The surface this nanobody covered on its target, an addiction module protein from Bacteroidota, was mostly helical. It mixed arginines and lysines with leucines and aromatic side chains, and an acidic loop bordered it.

Target sequence: MGKLQDRKTELVERIQKVRSKKILDAVEQALSGEVEPELTDEEYAEMLEIRRRYDKGEAKGSTWPEVKKRLLRDLRS

Starting nanobody: QVQLVESGGGLVQAGGSLRLSCAASRSISSNTLMGWYRQAPGKQRELVADILSSGSTYYADSVKGRFTIARDNAKNTAYLQMNSLKPEDTAVYYCNADDLRSPTPPLWGQGTQVTVSS

Backbone model:
Amino acid sequence: MGKLQDRKTELVERIQKVRSKKILDAVEQALSGEVEPELTDEEYAEMLEIRRRYDKGEAKGSTWPEVKKRLLRDLRS
Amino acid sequence: QVQLVESGGGLVQAGGSLRLSCAASRSISSNTLMGWYRQAPGKQRELVADILSSGSTYYADSVKGRFTIARDNAKNTAYLQMNSLKPEDTAVYYCNADDLRSPTPPLWGQGTQVTVSS
């Protein structure tokens, strides 16, 4: 059993003892970052630039949700 | 599931002010763009303003200097302060939340009517 697994086990036990909704919300927020890491400033700028074309009605064919899915897939490649 | 609830719309005289609120029912990610769109009868829906969790803002040219968007990340709420209102601001205002890191479609509120009489 590795050090990472030991740490996980301890954290799970500590979470079970938490009584504060505020603390649980903070834990949930932190885990969201682990599963879905933050975009860099450059990635945000690229996504917003493309979204602005959809906001202005200048894009044709695909919808913004469809394009967003594709862009996110491409960023991970 | 996250829901968006708008409030603060209504009828106001030209030159007046209104403040819209949009509260998310749960915590939203730091990657979420919150904003306001509006749609007048017979017109396309248009972006009014949006704001990142960092506090970075964007405004449509038609509202710059008159509208201010703000965000309280702890309350998962965005606010749109609308000053110096004009009849052309009359529209249904929709809150939008879009997690730019998630493939999930953007969330939309049900809309709140803003009517500015001359």

All structures and outcomes here were computed rather than measured, so real binding may differ. Numbering is sequential along each chain and follows no antibody scheme. Each candidate was built on, and compared with, the best design so far, called the template.

## Candidate 1: positions 30 and 98

The binder's serine 30 was changed to tyrosine and aspartate 98 to glutamate. Ser30, in CDR1, had hydrogen-bonded to target Glu38 and Tyr44; Asp98, in CDR3, had formed salt bridges with target Arg51 and Lys68 and a hydrogen bond with Trp64. Predicted affinity fell. No reliable pose emerged, leaving the cause unresolved.

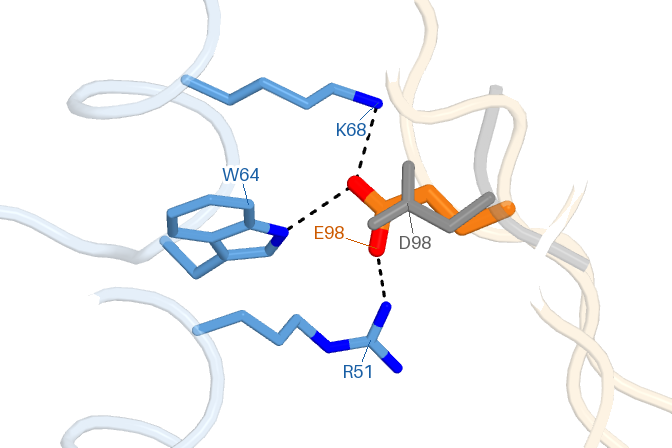
Aspartate 98 (gray) to glutamate (orange), with target Arg51, Trp64 and Lys68 (blue). In every panel, a dashed line is a polar contact in that particular model; the discussion ignores those that don't recur across predictions.

## Candidate 2: position 101

In CDR3, arginine 101 was changed to asparagine. The arginine had lain against the target's loop at Glu36, Pro37 and Leu39, close to the positive Arg76. Predicted affinity rose, and this became the template. Asn101 hydrogen-bonded to target Arg76 and the Leu39 backbone, probably replacing charge repulsion with a favorable polar contact.

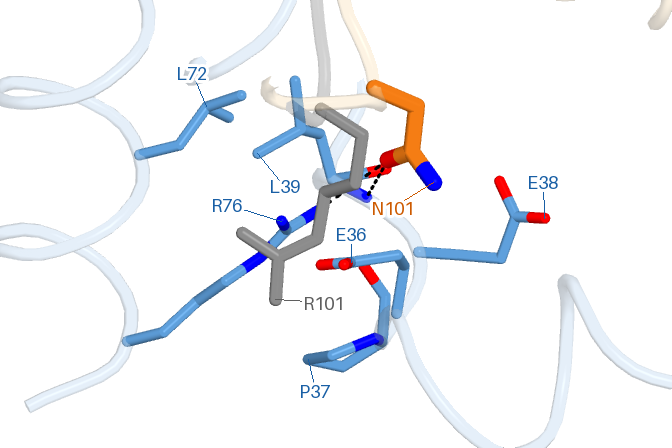
Arginine 101 to asparagine, with target Pro37, Leu39 and Arg76.

## Candidate 3: positions 33 and 106

Leucine 33 in CDR1 went to serine, and proline 106 in CDR3 to leucine. They had rested on target Arg51 and Pro65, respectively. The predicted loss was large. The binder could not be placed with confidence, so no contacts explained it.

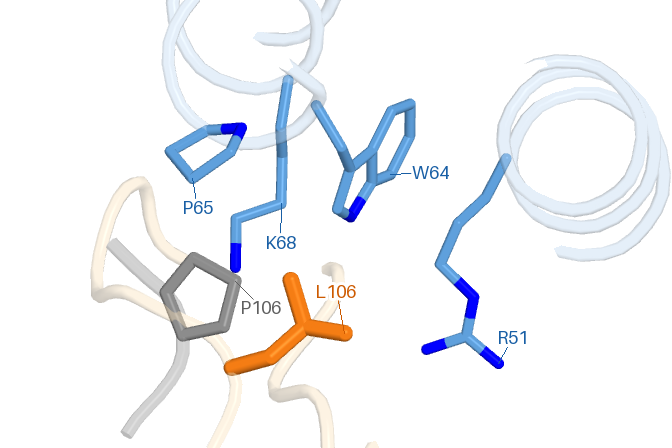
Proline 106 to leucine, with target Arg51, Trp64 and Pro65.

## Candidate 4: positions 100 and 101

Leucine 100, packed against target Tyr44 and Leu48, was changed to isoleucine, and asparagine 101, bonded to target Leu39 and Arg76, back to arginine. Predicted affinity fell sharply. No dependable pose was found, though renewed repulsion with Arg76 may have contributed.

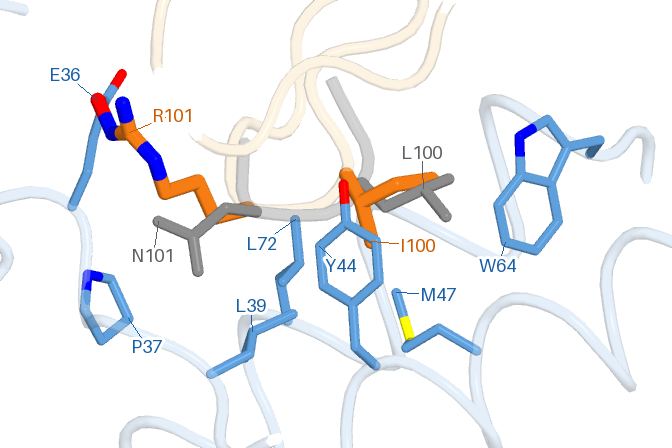
Leucine 100 to isoleucine and asparagine 101 to arginine, with target Leu39 and Tyr44.

## Candidate 5: positions 50 and 103

Aspartate 50 in CDR2 went to proline, and proline 103 in CDR3 to leucine. Asp50 had paired with target Arg51 and Arg52, while Pro103 had touched target Glu36, Lys69 and Leu72. The modelled interface deteriorated greatly. Pro50 only grazed target Leu48, and Leu103 kept just Lys69, so lost charge pairing and lost packing were both plausible causes.

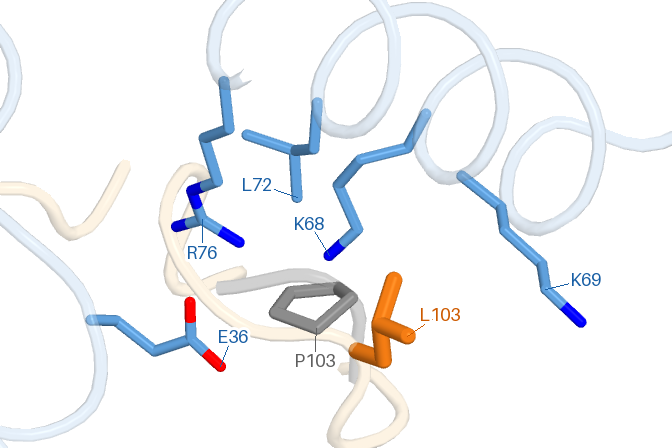
Proline 103 to leucine, with target Glu36, Lys69 and Leu72.

## Candidate 6: position 50

Aspartate 50, salt-bridged to those target arginines but also near target Asp55, was changed to asparagine. This was predicted to impair binding. Asn50 scarcely reached Arg52 and Asp55. Since the amide is similar in size, the negative charge apparently mattered, despite the acidic neighbor.

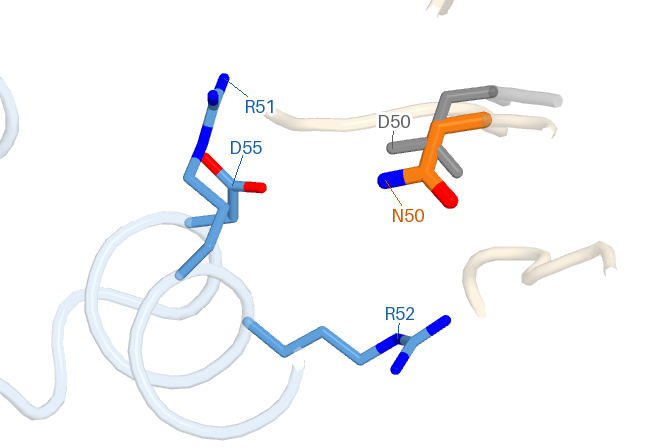
Aspartate 50 to asparagine, with target Arg51, Arg52 and Asp55.

## Candidate 7: positions 101 and 105

Asparagine 101, the partner of target Leu39 and Arg76, went to glutamate, and proline 105, which brushed target Pro65, to methionine. Predicted affinity decreased. Met105 packed against Pro65 and Glu101 against target Leu39 and Tyr44, but the asparagine's side-chain hydrogen bonds were gone. An acid may also sit poorly beside the target's acidic loop.

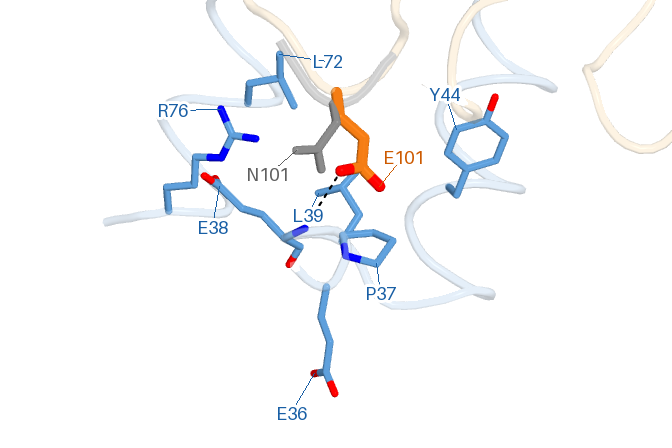
Asparagine 101 to glutamate, with target Glu36, Leu39, Tyr44 and Arg76.

## Candidate 8: positions 33 and 99

Leucine 33 was changed to serine and aspartate 99 to proline. Leu33 had leaned on target Arg51, and Asp99 had bonded through its backbone to target Lys68. A predicted loss followed. Pro99 kept that bond, whereas Ser33 hardly met Arg51; reduced packing or a stiffened CDR3 could have been responsible.

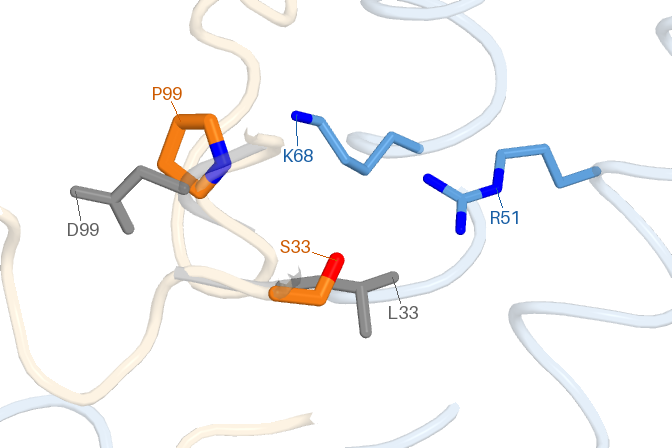
Leucine 33 to serine and aspartate 99 to proline, with target Arg51 and Lys68, the old binder overlaid on the new pose.

## Candidate 9: positions 33 and 101

Leucine 33, against target Arg51, went to glycine, and asparagine 101, bonded to target Leu39 and Arg76, to leucine. Predicted affinity fell steeply. The binder shifted, Gly33 had no stable contact, and Leu101 lay on target Pro37, Leu39 and Leu72 without hydrogen bonds. Either change might have unseated it.

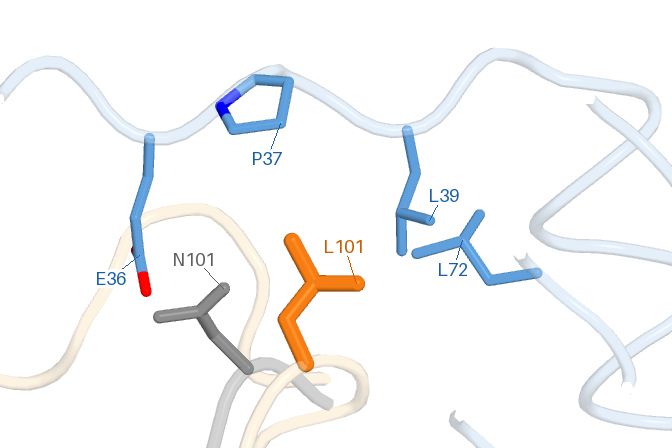
Asparagine 101 to leucine, with target Pro37, Leu39 and Leu72, the old binder overlaid on the new pose.

## Candidate 10: position 101

Asparagine 101, with the same target partners, was changed to leucine alone. This was predicted to impair binding severely. Leu101 touched target Pro37 and Leu39, the pose moved again, and binder Asn31 lost its bonds to target Glu38 and Tyr44. Hydrophobic packing here seemed unable to replace polar anchoring.

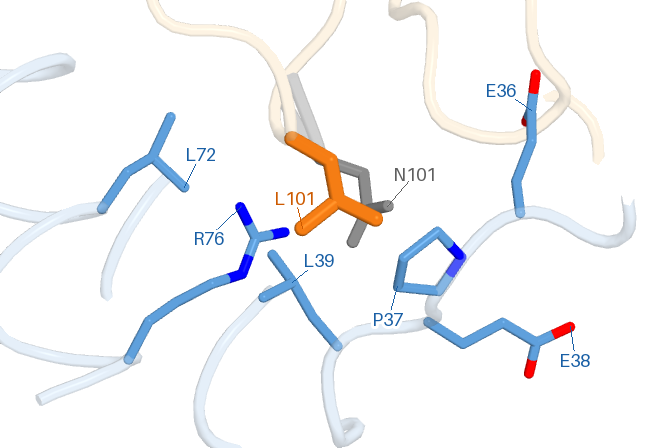
Asparagine 101 to leucine, with target Pro37, Leu39 and Arg76.

## Candidate 11: positions 58 and 106

Tyrosine 58 in CDR2 went to valine, and proline 106 to aspartate. They had packed against target Arg52 and Pro65, respectively. The modelled interface improved, and both changes entered the template. Val58 still touched Arg52, while Asp106 formed a salt bridge with target Arg51. That bridge was a likely contributor, although neither change was tested alone.

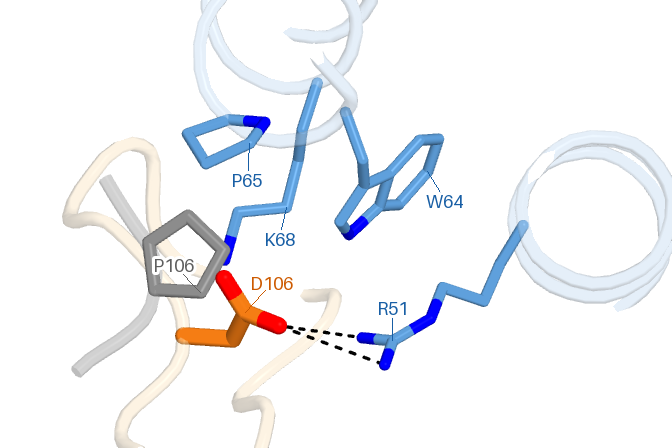
Proline 106 to aspartate, with target Arg51 and Pro65.

## Candidate 12: positions 52 and 99

Leucine 52 in CDR2 was changed to glutamate, as was aspartate 99. Leu52 had touched target Tyr44, and the Asp99 backbone had bonded to target Lys68. The result was a predicted gain, and both were carried forward. Glu99 kept the backbone bond. Glu52 packed against target Tyr44 and Leu48, hydrogen-bonded to Tyr44 and paired with target Arg52, suggesting that its carbon stem and charged tip suited this mixed patch.

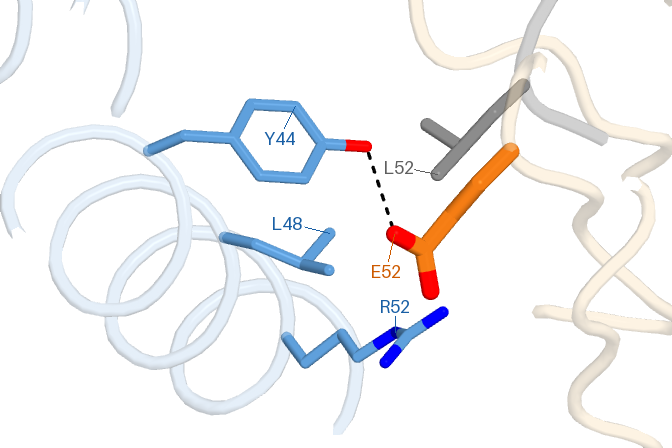
Leucine 52 to glutamate, with target Tyr44, Leu48 and Arg52.

## Candidate 13: position 100

Leucine 100, seated on target Tyr44 and Leu48, went to isoleucine. Predicted affinity decreased. Ile100 kept both partners and added target Met47, but binder Glu52 and Asn31 lost hydrogen bonds. Branching nearer the backbone may have disturbed the surrounding fit.

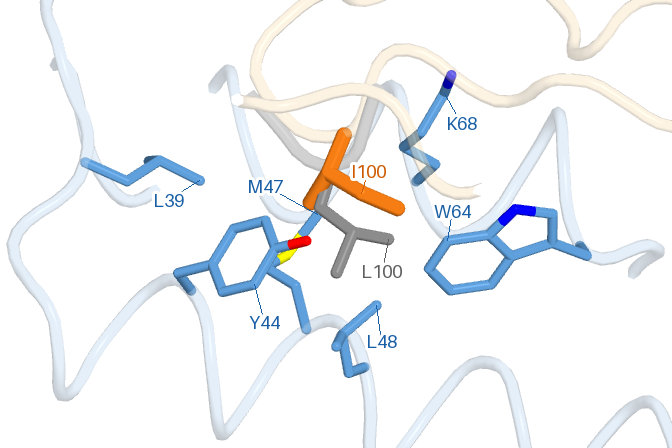
Leucine 100 to isoleucine, with target Tyr44, Met47 and Leu48.

## Candidate 14: positions 30 and 98

Serine 30, by now only skimming target Glu38 and Tyr44, was changed to alanine, and aspartate 98, bonded to target Arg51, Trp64 and Lys68, to glutamine. A large predicted loss resulted. The pose was uncertain, but removing the charge between basic target residues was the likelier cause.

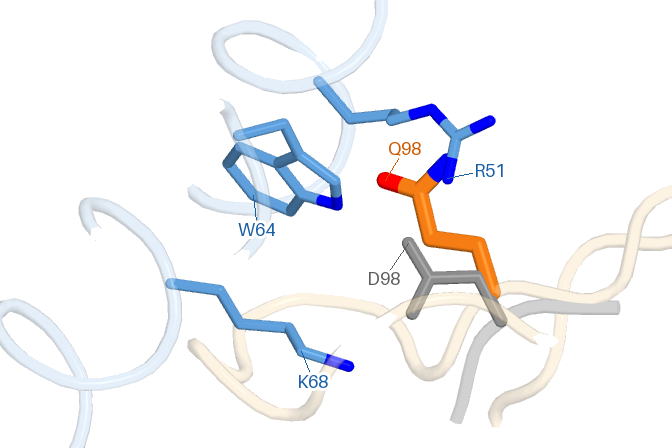
Aspartate 98 to glutamine, overlaid on the template's pose, with target Arg51, Trp64 and Lys68.

## Candidate 15: positions 30 and 106

Serine 30, at the fringe of target Glu38 and Tyr44, went to isoleucine, and aspartate 106, paired with target Arg51, to arginine. Predicted affinity fell markedly. No trustworthy pose remained; the charge reversal plausibly turned attraction into repulsion.

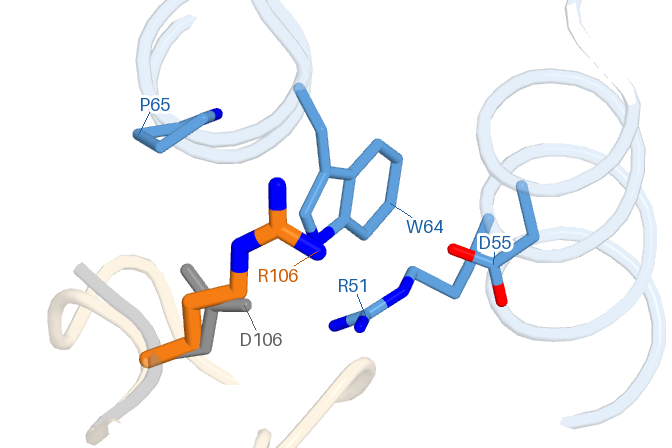
Aspartate 106 to arginine, overlaid on the template's pose, with target Arg51 and Asp55.

## Candidate 16: position 106

Aspartate 106, salt-bridged to target Arg51, was changed to glutamate. The modelled interface deteriorated. Glu106 kept the bridge, but binder Glu52 lost its own with target Arg52, and binder Pro105 no longer packed against target Pro65. The extra length perhaps nudged other contacts out of place.

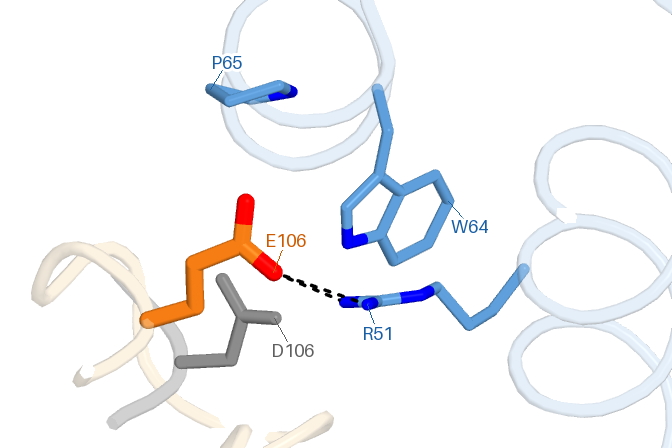
Aspartate 106 to glutamate, with target Arg51, Trp64 and Pro65.

## Candidate 17: positions 50 and 106

Aspartate 50 and aspartate 106, paired with target Arg52 and Arg51 respectively, were each changed to serine. Together they were predicted to impair binding greatly. The binder found no convincing placement, probably because short, neutral serines could supply neither salt bridge.

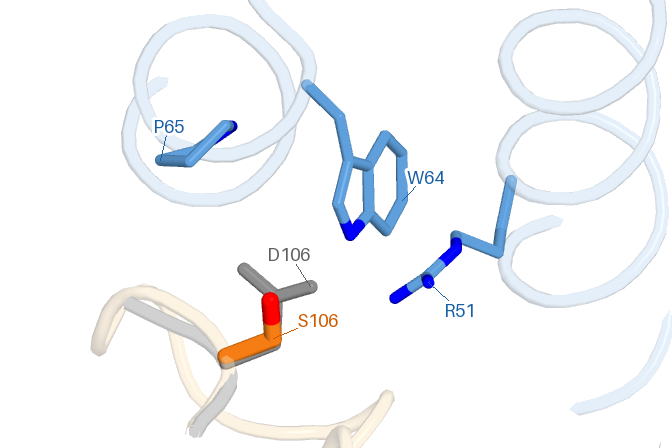
Aspartate 106 to serine, overlaid on the template's pose, with target Arg51, Trp64 and Pro65.

## What the predictions favored

Candidate 12 was the best design, with a large predicted gain over the start. It carried leucine 52 to glutamate, tyrosine 58 to valine, aspartate 99 to glutamate, arginine 101 to asparagine and proline 106 to aspartate.

Final sequence: QVQLVESGGGLVQAGGSLRLSCAASRSISSNTLMGWYRQAPGKQRELVADIESSGSTVYADSVKGRFTIARDNAKNTAYLQMNSLKPEDTAVYYCNADELNSPTPDLWGQGTQVTVSS

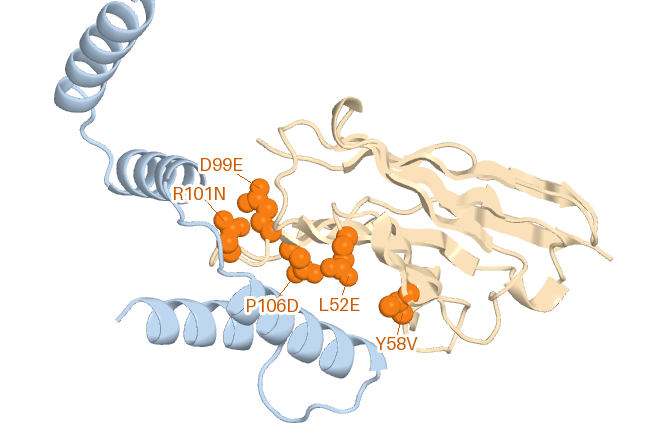
The final complex, with the target pale blue, the binder pale orange and the changed side chains as orange spheres.

The predictions favored acidic binder residues facing the target's basic helices: Asp50 and Glu52 at target Arg52, Asp98 between target Arg51 and Lys68, and Asp106 at target Arg51. Shape mattered too, with aspartate preferred over glutamate at 106, and leucine over isoleucine at 100, against target Tyr44 and Leu48. Position 101, between the target's loop and Arg76, did best with small, neutral, polar asparagine. Binder Leu33 and Pro103 supplied packing, Tyr37 and Asn96 hydrogen-bonded to target Arg51, and the CDR3 backbone held target Lys68.

The predictions disfavored a charged or hydrophobic side chain at 101 and a neutral one at 50. On the weaker evidence of paired changes, they also argued against shrinking Leu33, replacing Asp98, or removing or reversing the charge at 106.